# Reading a minibinder's interface with a fatty acid-binding protein

An arginine sits among the many hydrophobic residues of the binding site on our target, fatty acid-binding protein 1 from Eumalacostraca. The binder is a 69-residue miniprotein that meets it with two helices.

Target sequence: MSIAGKYVLSGNEKYADWLSAVGIPADLAAKLEAAKPSLDVTQSGNDIVIKTTAGDKNFTNTITLGKESQATLPGGIEYTVKLTLSGTTLNGTWDFGGKTGTATVEFTADGVTQTMIYNNIASKRIYSRQ

Starting binder: GNSAKKAGFFFILVFFEEMMMITIDFYEEKIKKSKSKKERRRLRRERQMILKMLIRILQSFLEQMEKQQ

All structures and outcomes here are computed, and none has been measured. Each mutant is compared with the current lead, initially the starting binder. Mutations always refer to binder positions.

## Mutant 1

Problem: The K6→E, F10→A, I22→V mutant and the current lead are predicted to bind about equally. True or false?

Solution: True. In helix 1, A10 keeps only target I50 from the broad hydrophobic patch F10 covered, and V22 loses target A54. Loop residue E6 adds target L65. The contacts do not explain why so much lost packing is tolerated.

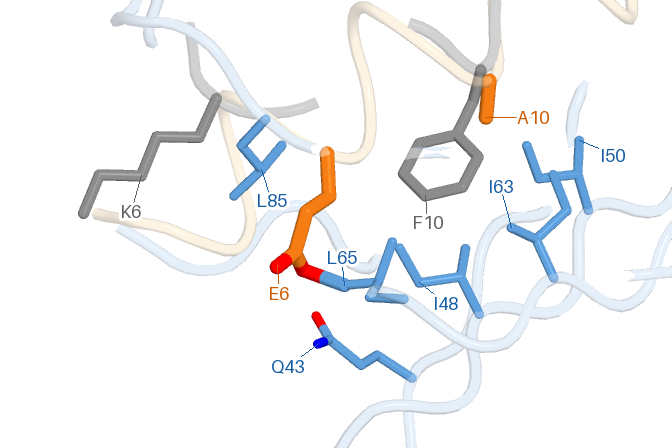
K6→E and F10→A near target I50, L65 and L85, with the old binder overlaid on the new pose, old side chains gray, new ones orange and target residues blue. Only one of the repeated predictions is pictured each time, with dashes for its possible hydrogen bonds; some don't hold up in repeat predictions, and the text doesn't count them.

## Mutant 2

Problem: True or false: K6→E, I22→W and D25→Y together would favor binding in the model.

Solution: False; predicted binding is essentially unaffected. In helix 1, W22 trades target K31 for A35, and Y25 rests against target K57 and P74, where aspartate made little contact. E6 adds target I3. Losses elsewhere may offset these gains.

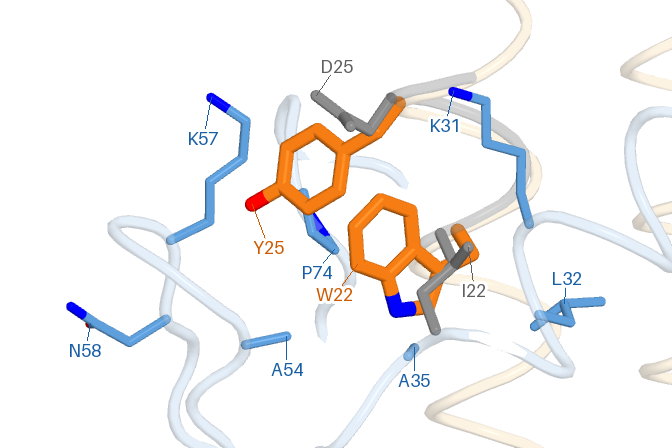
I22→W and D25→Y with target K31, L32, A35, K57 and P74.

## Mutant 3

Problem: Explain what A4→I does to predicted binding.

Solution: It leaves binding about the same. The larger loop residue keeps target F107 and adds M1 and T88, but binder K6, A7 and L13 lose contacts, suggesting an even trade.

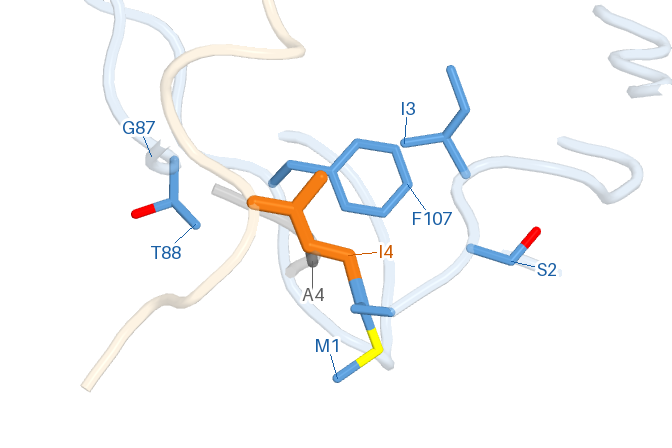
A4→I with target M1, T88 and F107.

## Mutant 4

Problem: Is the binder predicted to bind better with A4→S, L58→F and Q64→G?

Solution: No, about the same. The pose shifts. In helix 2, F58 gains packing against target L73 and F96, while G64 gives up glutamine's hydrogen bond to target T93. S4 leaves target F107.

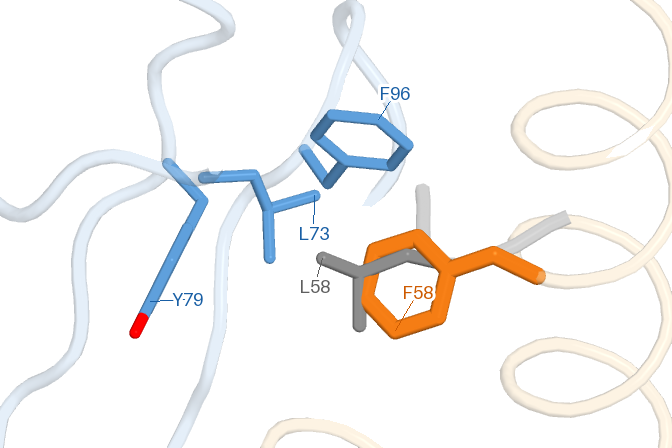
L58→F with target L73, Y79 and F96.

## Mutant 5

Problem: Would ordering V14→F be expected to give me a better binder?

Solution: No, an equivalent one. The helix 1 ring keeps target L39 and exchanges I50 for T52 and Y127. There seems to be room for bulk, but no reward.

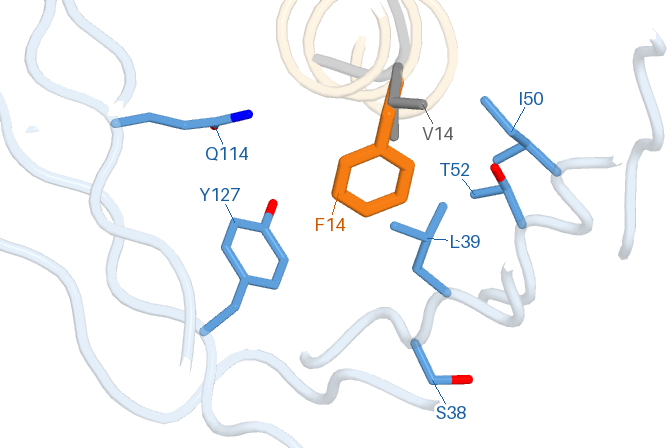
V14→F with target L39, I50, T52 and Y127.

## Mutant 6

Problem: Which direction does predicted binding move with K30→Y?

Solution: It stays flat. Uncharged tyrosine in helix 1 cannot keep lysine's salt bridge to target D27 and only grazes it, so that bridge appears dispensable.

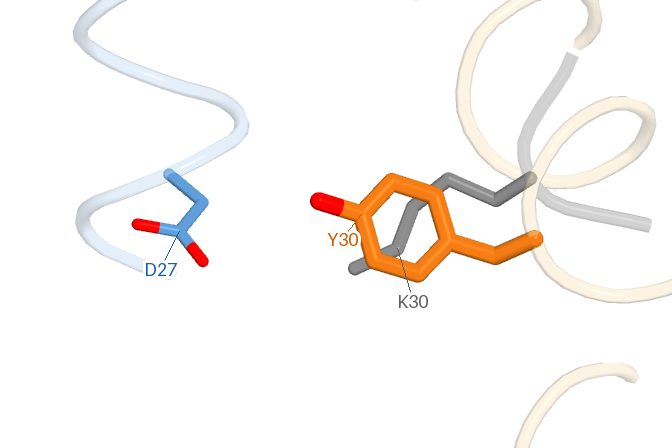
K30→Y beside target D27.

## Mutant 7

Problem: The K5→S, F11→M, E18→M mutant and the current lead bind about equally in the model. True or false?

Solution: True. In helix 1, M18 loses glutamate's salt bridge to target R125 and hydrogen bond to Y127, but adds packing against F59. M11 leaves target Y7 and F107 while keeping the backbone hydrogen bond to Q114. Loop position 5 stays peripheral. Pairing with the arginine seems optional in this combination.

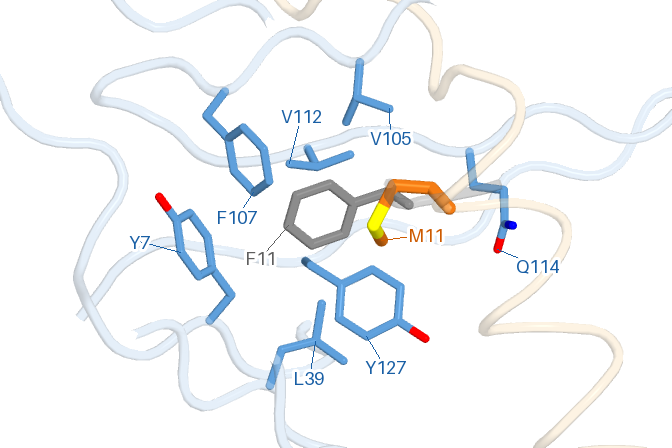
F11→M with target Y7, L39, F107, Q114 and Y127.

## Mutant 8

Problem: True or false: T23→S, D25→E and I55→V would improve predicted binding.

Solution: False; it hardly moves. In helix 2, the shorter V55 loses target L73 but holds I77. In helix 1, S23 keeps target L28 and E25 remains marginal. These conservative changes preserve most of the packing.

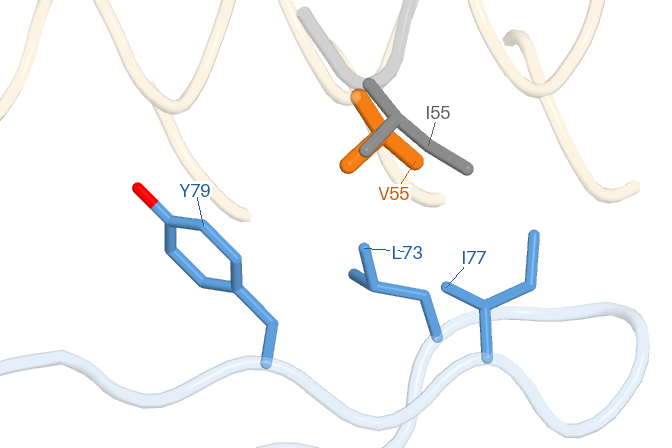
I55→V with target L73, I77 and Y79.

## Mutant 9

Problem: Explain what D25→E alone does to modelled binding.

Solution: It leaves it about level. Although longer, glutamate only brushes target K57, as aspartate did, and forms no salt bridge.

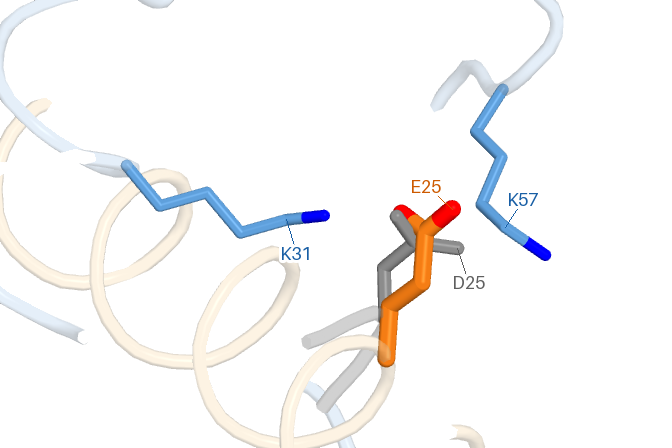
D25→E near target K31 and K57.

## Mutant 10

Problem: Does the model favor R56→K, I57→V and F61→Q over the current lead?

Solution: No, they rank about the same. In helix 2, K56 keeps target F96, and V57 keeps W94 and F96. Polar Q61 retains target T93 and W94 but loses the ring's contacts with L90, G92 and A103. New contacts elsewhere may compensate.

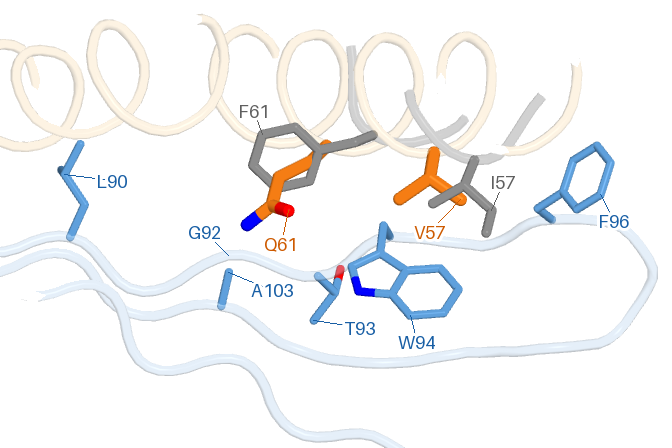
I57→V and F61→Q with target L90, T93, W94 and F96.

## Mutant 11

Problem: Would ordering I57→L give me a better predicted binder?

Solution: Yes, and it becomes the current lead. The pose shifts: position 57 leaves target W94 and F96 for V22 and Y118, while binder F9 gains target V81 and W94. Isoleucine and valine both branch next to the backbone. Leucine branches farther out and suits helices better, which may let helix 2 settle differently.

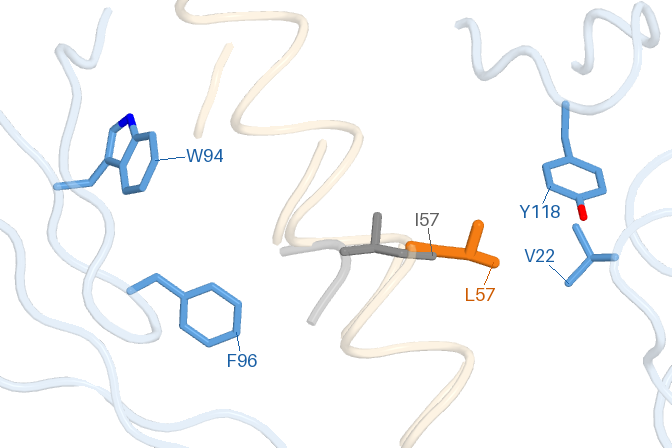
I57→L with target V22, W94, F96 and Y118.

## Mutant 12

Problem: Which direction does predicted binding move with M53→W?

Solution: Sharply downward, so M53 stays. Methionine in helix 2 lies against target I24, whereas tryptophan meets W18, W94 and F96. The pose shifts, and binder F9 loses target W94 and A103. The rigid ring probably gains its contacts at the expense of the overall fit.

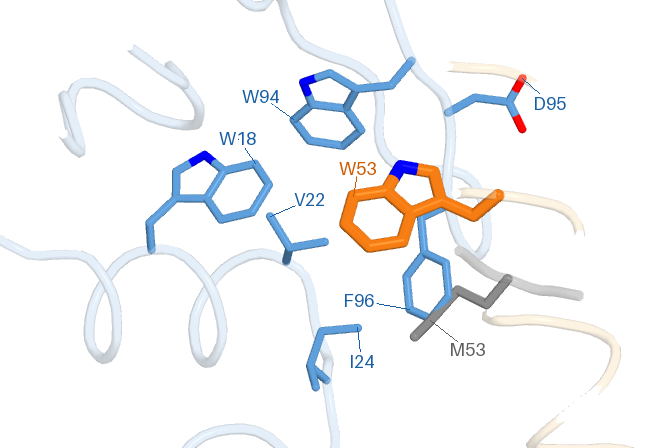
M53→W with target W18, I24, W94 and F96.

## Mutant 13

Problem: The I55→A mutant and the current lead are expected to bind about equally. True or false?

Solution: False; the mutant is predicted to bind worse and is dropped. Isoleucine packs against target I77 and F96, but alanine makes no lasting contact, and the pose shifts. Valine still reached I77 in the earlier pose, suggesting that this position needs enough hydrophobic bulk to touch the target.

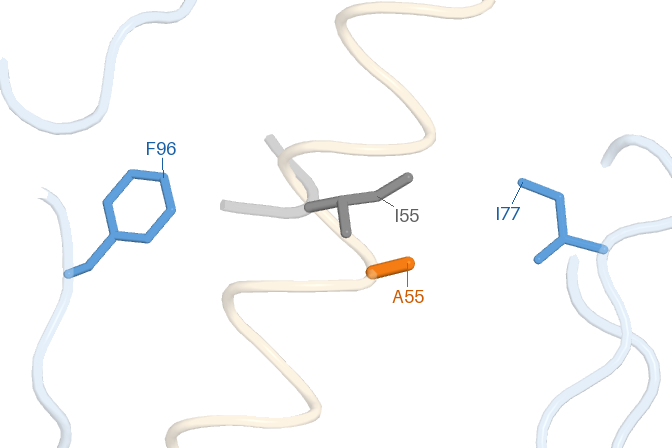
I55→A with target I77 and F96.

## Mutant 14

Problem: True or false: F11→E, E17→Q and F61→Y would favor binding in the model.

Solution: True, and this mutant becomes the current lead. Y61 keeps phenylalanine's packing on target W18, M116 and I117, adding hydrogen bonds to W18 and the I117 backbone. In helix 1, Q17 keeps the hydrogen bond to target T52 and trades L73 for F59. E11 leaves target L39, V105 and V112 for Q114. Tyrosine's hydroxyl is a plausible contributor, but the three mutations are not tested separately.

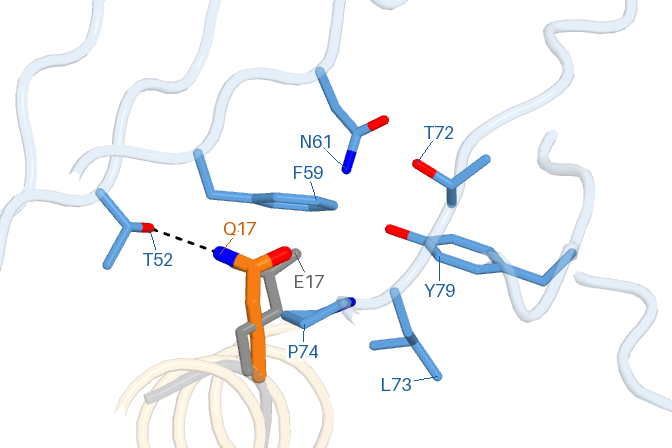
E17→Q with target T52, F59, L73 and P74.

## Mutant 15

Problem: Explain what K30→R does to predicted binding.

Solution: It makes no appreciable difference. Arginine preserves lysine's salt bridge to target D27. Together with the tyrosine result, this suggests a permissive position.

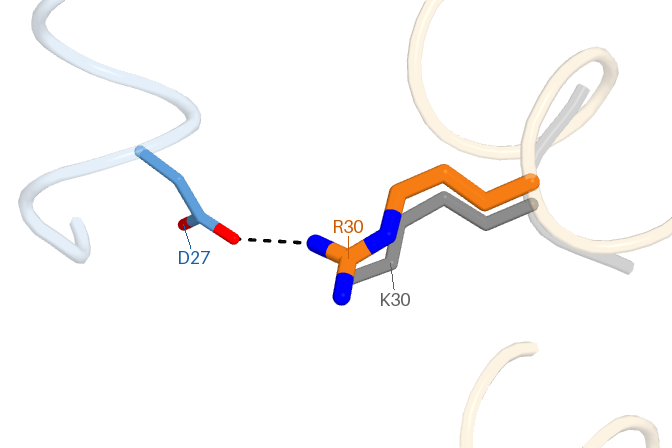
K30→R beside target D27.

## Mutant 16

Problem: Is binding expected to improve with V14→R, Q59→L and M65→L?

Solution: No, it is about the same. R14 still touches target L39, presumably through its hydrocarbon stem. In helix 2, L59 and L65 keep their predecessors' contacts with target F96 and W94, respectively.

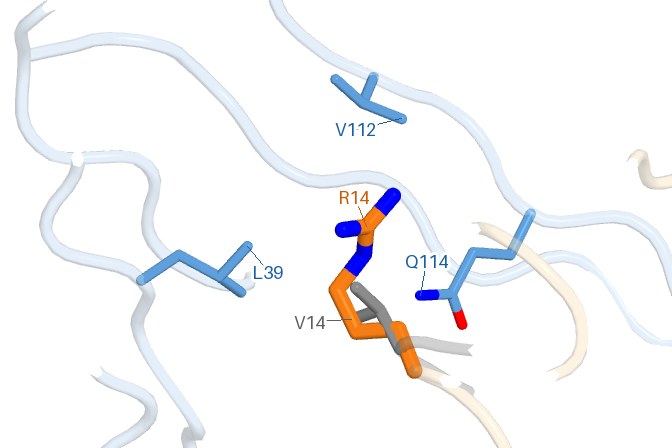
V14→R with target L39, V112 and Q114.

## The resulting design

The best design is mutant 14, carrying I57→L, F11→E, E17→Q and F61→Y. It is predicted to bind far better than the starting binder, with a confidently modelled interface.

Final binder: GNSAKKAGFFEILVFFQEMMMITIDFYEEKIKKSKSKKERRRLRRERQMILKMLIRLLQSYLEQMEKQQ

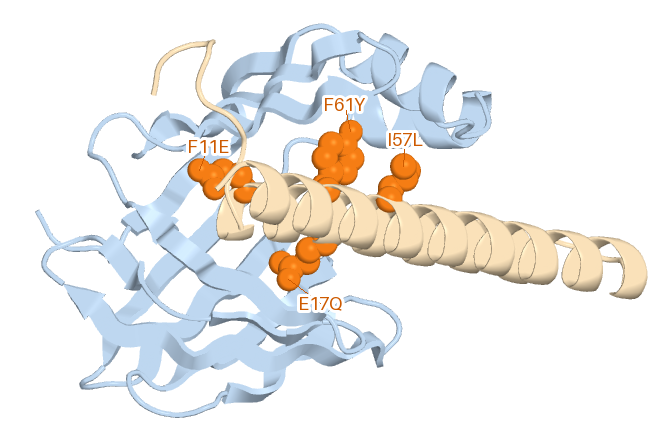
The final complex, with the target pale blue, the binder pale orange and side chains that differ from the start as orange spheres.

## What this target wants

The predictions favor broad hydrophobic packing from both helices. In helix 1, binder F9 meets target Y79, V81 and W94, F15 meets Y15, W18 and R125, and M21 meets F59 and P74. These residues are never mutated, so their importance is inferred from contacts.

In helix 2, the predictions favor leucine at 57 against target V22 and Y118, a branched hydrophobe at 55 against I77 and F96, and flexible methionine at 53 against I24. They also favor, as a set, a hydrogen-bonding aromatic at 61 beside target W18, glutamine at 17 beside T52, and glutamate at 11 beside Q114.

Binder positions 4, 14, 25 and 30 appear tolerant, with no predicted gain from the substitutions tried. The changes to avoid are tryptophan at 53 and alanine at 55. Extra contacts at one position can come with a poorer predicted fit for the whole binder.